User: How does a nanobody grip a helical surface where greasy leucines and alanines lie among charged side chains that prefer water? My target is an iron chaperone from Demequina.

Target sequence: MTAAEIDAYLAALDDPHRTTLTQLRELLAELLPDADQGLSYAVPVFKRDGLRVAGFSAAARHVSYLPHSGTLLASMNPALLDGYGWSKGALRLPTDAPPPRALIAELVAARLDEIGA

Starting nanobody: EVQLVESGGGLVQPGGSLTLSCAASGFTFDLYAMAWYRQAPGKKRELVAGITPLGRTKYMDSVKGRFTISRDNAKNSVYLQMNSLRAEDTAVYYCAAYRYSALRFREEPLYWGQGTLVTVSS

In silico complex, binder last:
Amino acid sequence: MTAAEIDAYLAALDDPHRTTLTQLRELLAELLPDADQGLSYAVPVFKRDGLRVAGFSAAARHVSYLPHSGTLLASMNPALLDGYGWSKGALRLPTDAPPPRALIAELVAARLDEIGA
Amino acid sequence: EVQLVESGGGLVQPGGSLTLSCAASGFTFDLYAMAWYRQAPGKKRELVAGITPLGRTKYMDSVKGRFTISRDNAKNSVYLQMNSLRAEDTAVYYCAAYRYSALRFREEPLYWGQGTLVTVSS
Repeated sequence: MTAAEIDAYLAALDDPHRTTLTQLRELLAELLPDADQGLSYAVPVFKRDGLRVAGFSAAARHVSYLPHSGTLLASMNPALLDGYGWSKGALRLPTDAPPPRALIAELVAARLDEIGA
Repeated sequence: EVQLVESGGGLVQPGGSLTLSCAASGFTFDLYAMAWYRQAPGKKRELVAGITPLGRTKYMDSVKGRFTISRDNAKNSVYLQMNSLRAEDTAVYYCAAYRYSALRFREEPLYWGQGTLVTVSS
């Protein structure tokens, strides 16, 4: 899998989804400069040492951050997720604001801790 | 060029208070976990307190309830409020920054400041 696959995924989106997910992709690249990027099961993913660390996808009315952990969002202080829809596998992000930088950074850090990286 | 510049150290009596400040530049401060370390003469440098980008904190046991770490991302600054100071708090205090993933402050910090001396003496 390659970063060019994510380039193509983003290029196929319309705004505002393309802008929002491009900002998220850039943030993830900053947080995970050594990660492999590409598509897994047709969605963008960042991997480290062969393990999924972070991903994202476009939906009709929002975008999703994918933590690749069934426990991280549920175990987070609920006040930190206030205002966001979420499930065990996805955090819903609006398309009218930049991705929340500190929240994404802590979710990435929590996943890296979970996998022992 | 990354810089971490500490200030606020000095001489203080036991039971007194000091506020340490650390001004950061040259990196995306809001994404970094930040910490204060200290090193007393003849001792290893030790973690005093840490703070994550979302404001979660960690303290060494001997300073809990007396010291408070805080950050101001708009000013690229981290602070250590030190109250009820004791002679054993005498040390050079260092500001440190971790690569983004330091939730538990187990990794070696990426950047270090030059240090500020705190002396607690009657």

Reply: It has to cover nonpolar surface without stranding the neighbouring charges. Every structure and effect on binding discussed here is computed by a predictive model, not measured. Numbering is sequential along each chain and follows no antibody scheme. Each variant is compared with the parent sequence, meaning the best design so far.

User: Binder S101, in CDR3, rests against target A109. Does the S101->I variant bind more tightly than the parent sequence?

Reply: No, it is predicted to bind far less tightly. No reliable pose emerges, so any reason is an inference: a branched isoleucine may need more room than this spot beside the target helix allows.

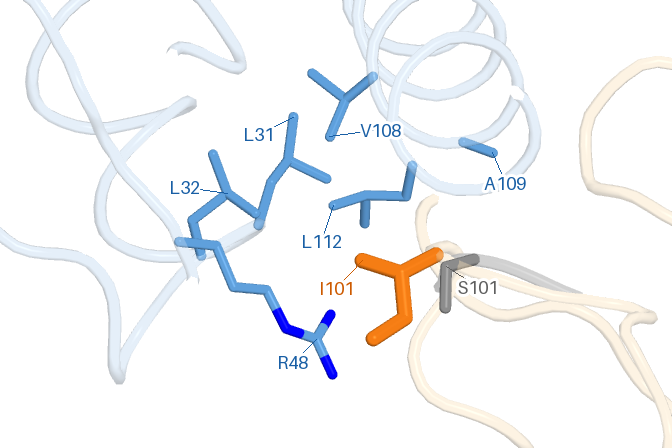
S101->I near target L31, V108, A109 and L112, with the old side chain gray, the new one orange and target residues blue. In every panel, a dashed line is a polar contact in that particular model; the text goes by what most predictions agree on, which may be fewer bonds.

User: Binder R104, also in CDR3, lies against target D113 and forms a salt bridge with it. Does R104->S enhance binding?

Reply: No, it reduces predicted binding, and the binder's placement becomes uncertain. Serine is short and neutral, so the likely cost is the lost charge pairing with the aspartate.

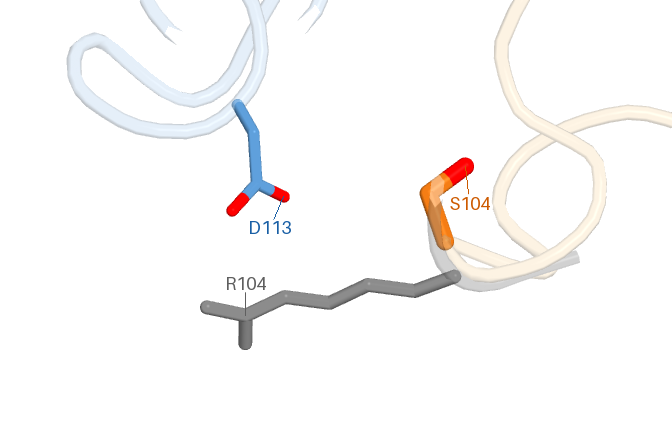
R104->S laid onto the parent's pose, beside target D113.

User: Binder L31, in CDR1, nestles among target L27, E30, L31 and R101. What does L31->D do to affinity?

Reply: Predicted affinity falls sharply, with no dependable pose. Aspartate would put a negative charge against the target's leucines and close to its E30, probably a poor exchange for nonpolar packing.

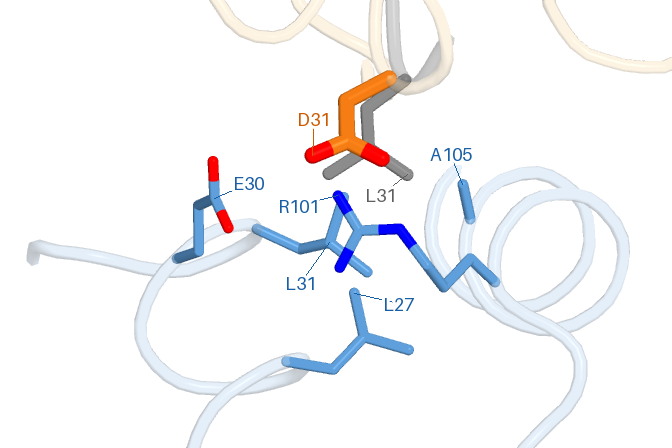
L31->D laid onto the parent's pose, among target L27, E30, L31 and R101.

User: Binder Y100, in CDR3, leans on target E30 and L31. Is the Y100->R variant a tighter binder than the parent sequence?

Reply: No, it is modelled as far weaker, and its contacts cannot be trusted. Although arginine could in principle pair with target E30, a long, charged side chain may be ill suited to lying against target L31.

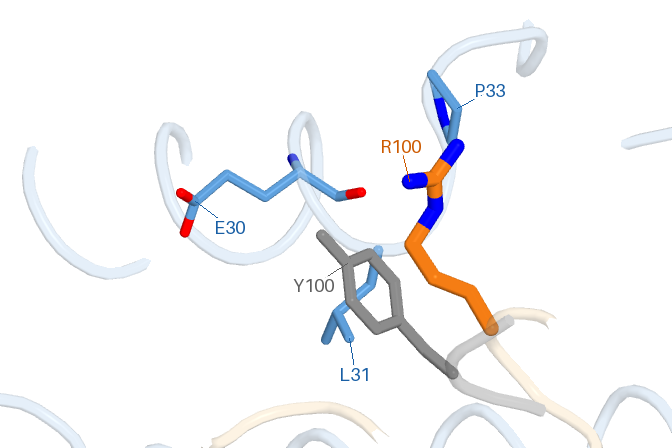
Y100->R with target E30, L31 and P33.

User: Binder P53, in CDR2, touches target A102 and E106. Does P53->W improve binding?

Reply: No, computed binding is greatly reduced, and no convincing complex forms. Proline is compact and restrains the backbone, so tryptophan may both crowd the target helix and loosen the binder's loop.

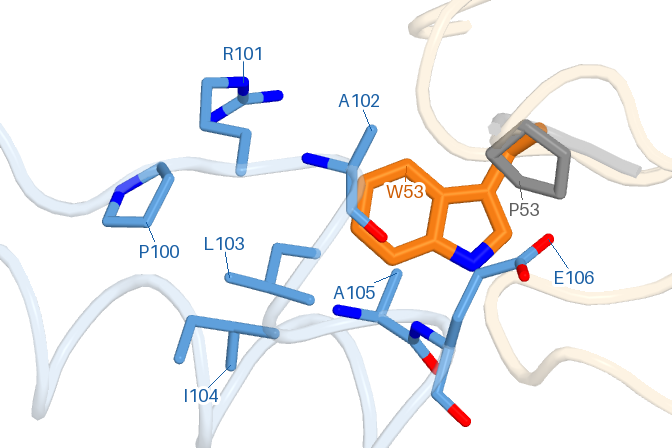
P53->W laid onto the parent's pose, by target A102, A105 and E106.

User: Next door, binder T52 hydrogen-bonds to target E106. How does T52->H affect affinity?

Reply: Expected affinity drops steeply, leaving the pose unresolved. Histidine can form hydrogen bonds too, but its larger ring probably cannot put a donor where the threonine hydroxyl sits.

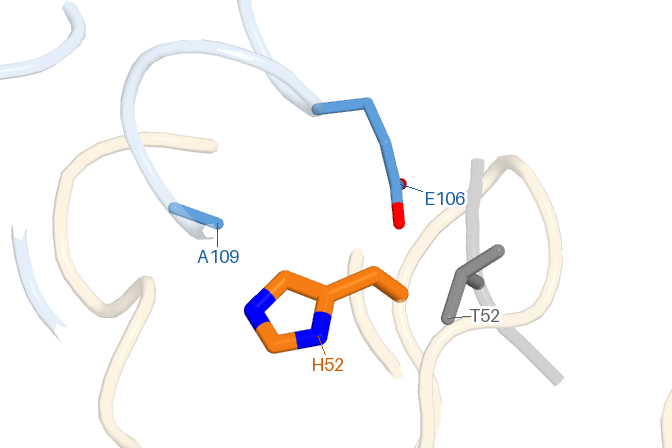
T52->H with target E106 and A109.

User: Binder T28, in CDR1, both presses against target E30 and hydrogen-bonds to it. Does the T28->S variant bind more tightly than the parent sequence?

Reply: Yes, it is predicted to bind more tightly, and the change is carried forward. S28 keeps the hydrogen bond to target E30 while giving up the packing. This suggests that the hydroxyl is the useful part, though the contacts do not explain why losing the methyl group helps.

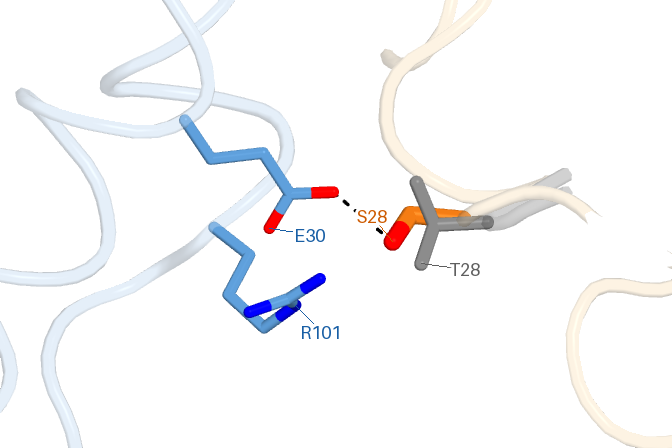
T28->S with target E30 and R101.

User: Binder D30, in CDR1, forms a salt bridge with target R101. Does D30->A strengthen binding?

Reply: No, it greatly weakens modelled binding, and the binder finds no clear position. Alanine cannot balance the arginine's charge, so that pairing seems to help hold CDR1 in place.

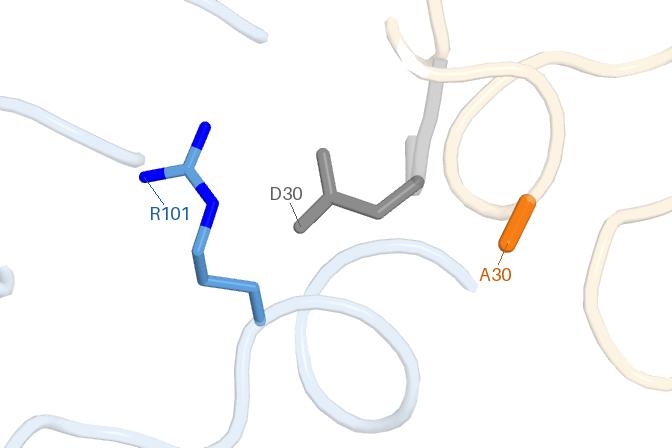
D30->A beside target R101.

User: Binder S28 now supplies the hydrogen bond to target E30. Evaluate the effect of S28->R on affinity.

Reply: Predicted affinity decreases a great deal, without a credible pose. An opposite charge near a glutamate looks attractive, but arginine is probably too long to reproduce a close hydroxyl contact.

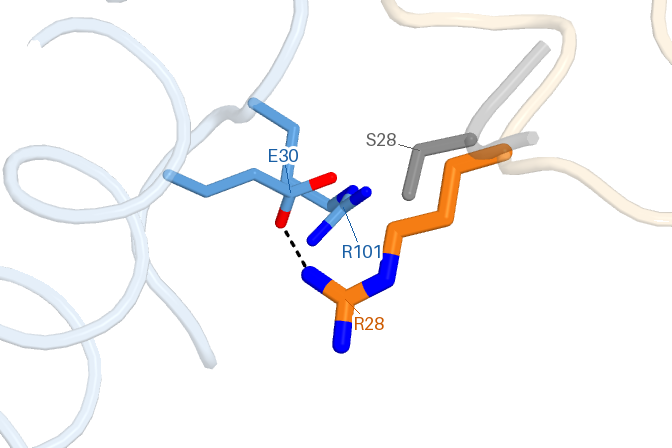
S28->R near target E30 and R101.

User: Back at binder L31, which sits against target L27, E30, L31 and R101, does L31->Y give tighter binding than the parent sequence?

Reply: No, binding is predicted to be much looser, and the arrangement is uncertain. Tyrosine offers plenty of nonpolar surface, but its long, flat side chain may not fit a space that suits leucine.

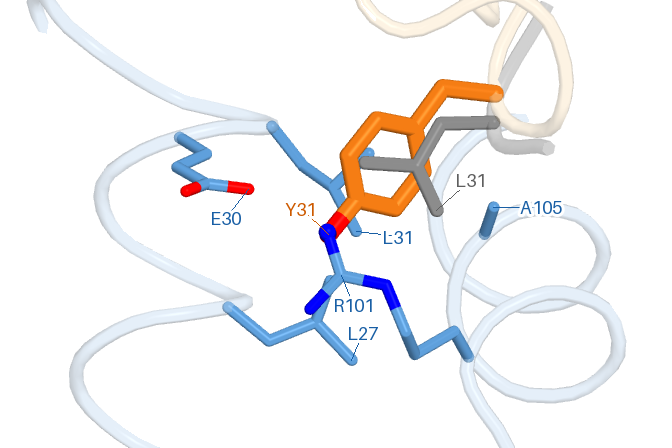
L31->Y among target L27, E30, L31, R101 and A105.

User: Binder L54, in CDR2, contacts target L80, A102, L103 and E106, and its backbone hydrogen-bonds to that E106. Does L54->E enhance binding?

Reply: No, it severely reduces computed binding, with no trustworthy pose. Glutamate would bring charge onto a nonpolar patch beside target E106, so lost packing and repulsion are both plausible causes.

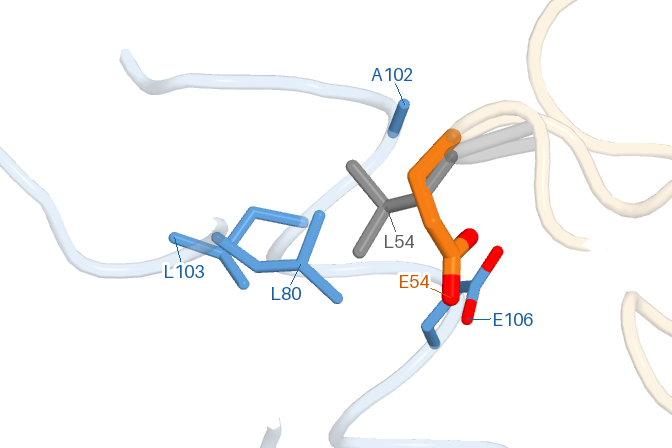
L54->E laid onto the parent's pose, with target L80, A102, L103 and E106.

User: Take binder L31 again, in its niche of target L27, E30, L31 and R101. What is the effect of L31->F on affinity?

Reply: Modelled affinity is far lower, and the complex is poorly defined. Since phenylalanine lacks tyrosine's hydroxyl and still fares badly, the trouble with both is probably the size and shape of the ring.

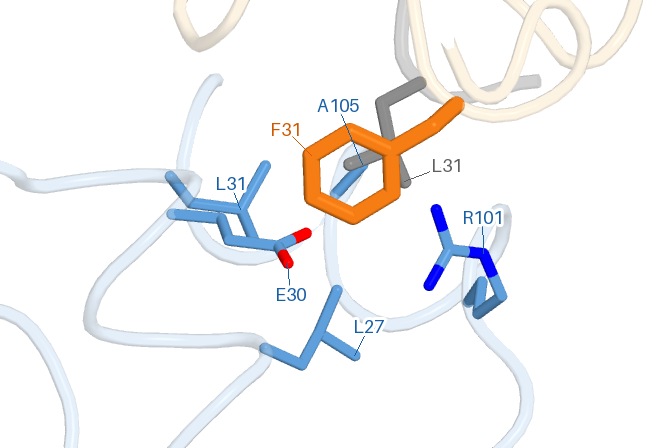
L31->F surrounded by target L27, E30, L31, R101 and A105.

User: Binder S28 hydrogen-bonds to target E30. Does the S28->G variant hold the target more tightly than the parent sequence?

Reply: No, far less tightly in the prediction, which settles on no firm pose. Smallness alone is evidently insufficient: glycine removes the hydroxyl and may also make CDR1 floppier.

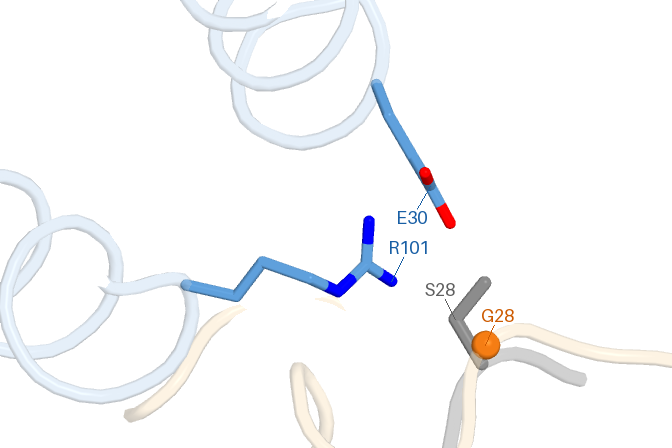
S28->G with target E30 and R101.

User: In the current parent sequence, binder Y100 rests on target L31. Does Y100->F improve binding?

Reply: No, predicted binding is essentially unaltered, so the parent keeps tyrosine. F100 contacts target L112 instead of L31. The tyrosine hydroxyl appears to contribute little.

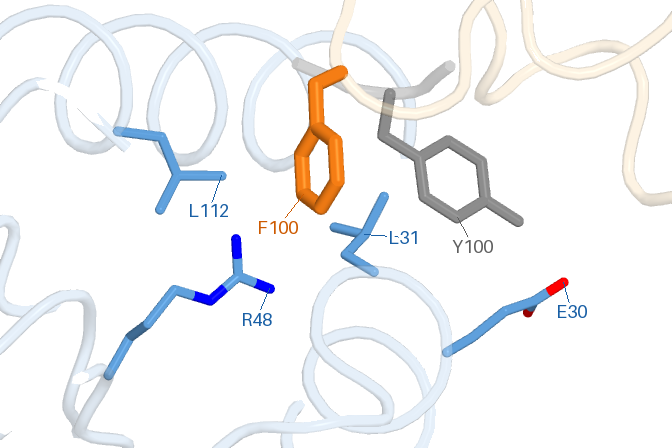
Y100->F with target E30, L31, R48 and L112.

User: With binder S28 still hydrogen-bonded to target E30, how does S28->I affect affinity?

Reply: Computed affinity decreases sharply, and no reliable contacts can be read. Isoleucine is branched like the original threonine but is larger and has no hydroxyl, which again points to a need for a small hydrogen-bond donor.

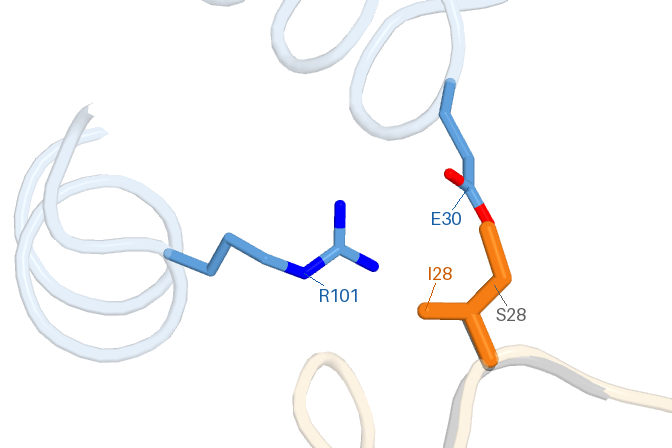
S28->I laid onto the parent's pose, near target E30 and R101.

User: Binder S101 only grazes target A109 in this parent sequence. Does the S101->V variant bind more tightly?

Reply: No, it is expected to bind far less tightly, and its pose is in doubt. So faint a contact does not explain the loss. Taken with the isoleucine result, it suggests that branched, nonpolar side chains disturb either the fit or the shape of CDR3 here.

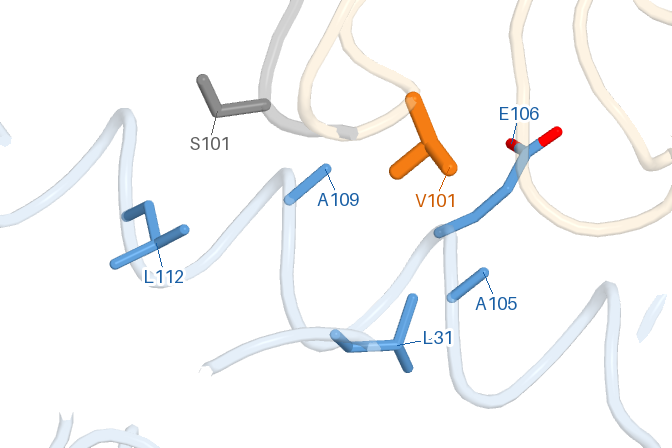
S101->V laid onto the parent's pose, by target L31, A105, A109 and L112.

User: Binder Y100 still lies against target L31. Does Y100->N enhance binding?

Reply: Yes, it enhances predicted binding and joins S28 in the parent sequence. N100 hydrogen-bonds to the backbone of target L31 and touches target L112, while binder L103 loses its contacts with target A109 and A110. The new bond, or simply the smaller side chain, may outweigh that loss.

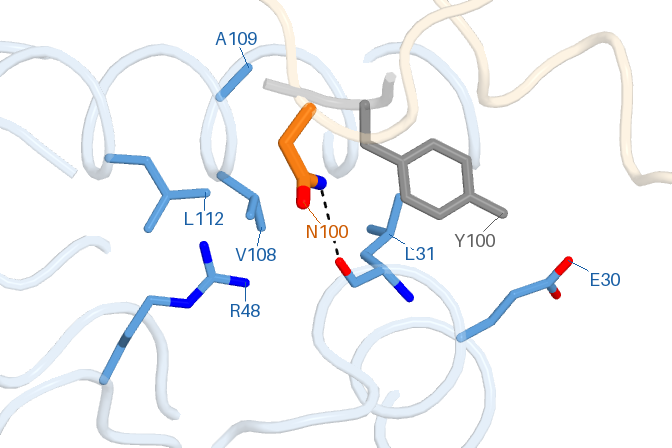
Y100->N with target E30, L31, V108, A109 and L112.

User: Binder P53 sits against target A102 and E106. What happens to affinity with P53->Y?

Reply: Predicted affinity falls a long way, with no well-defined complex. As with tryptophan, a large aromatic group probably lacks room, although the loss of proline's stiffness could matter as much.

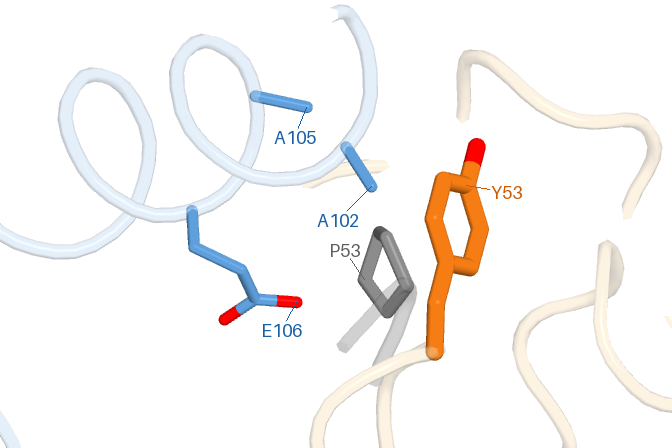
P53->Y beside target A102, A105 and E106.

User: Binder N100 hydrogen-bonds to the backbone of target L31 and touches target L112. Does the N100->V variant bind more tightly than the parent sequence?

Reply: Yes, it is modelled as tighter, and valine is kept. V100 lies against target L31, and binder S101 now makes the hydrogen bond to that residue's backbone. Binder L103 gains contact with target E106 and A109, while binder P53 parts from target E106 and binder R99 from target P33. A compact nonpolar residue seems to let CDR3 settle with both packing and a backbone bond.

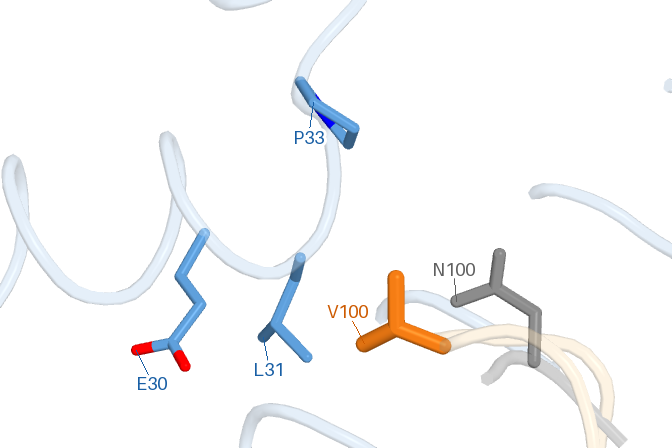
N100->V with the old binder laid onto the new pose, near target E30, L31 and P33.

User: Which design comes out best overall?

Reply: The one carrying T28->S and Y100->V. It is predicted to bind far better than the starting nanobody, and its interface is modelled with confidence.

Final nanobody: EVQLVESGGGLVQPGGSLTLSCAASGFSFDLYAMAWYRQAPGKKRELVAGITPLGRTKYMDSVKGRFTISRDNAKNSVYLQMNSLRAEDTAVYYCAAYRVSALRFREEPLYWGQGTLVTVSS

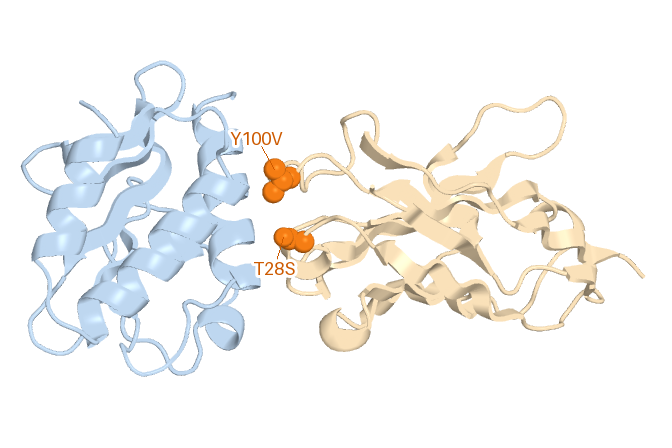
The whole final complex, with the target pale blue, the binder pale orange and the changed side chains, S28 and V100, as orange spheres.

User: What does this target want from a binder?

Reply: The predictions favor close-fitting aliphatic side chains bordered by matched polar partners. Binder L31 covers target L27 and L31, binder L54 covers target L80, A102 and L103, and a compact P53 sits on target A102. Around them, binder D30 pairs with target R101 and binder R104 with target D113, while small hydroxyl residues at binder positions 28 and 52 bond to target E30 and E106 respectively. Binder R56 and L103 also meet target E106, though no variant tests them.

In CDR3, the predictions prefer a small, neutral residue at 100, with valine the best of those tried, and serine at 101. On the binder they disfavor aromatic rings at 31 and 53, histidine at 52, acids in place of the leucines at 31 and 54, arginine at 28 or 100, branched nonpolar residues at 101, and changes that remove the hydroxyl at 28 or the salt bridges at 30 and 104.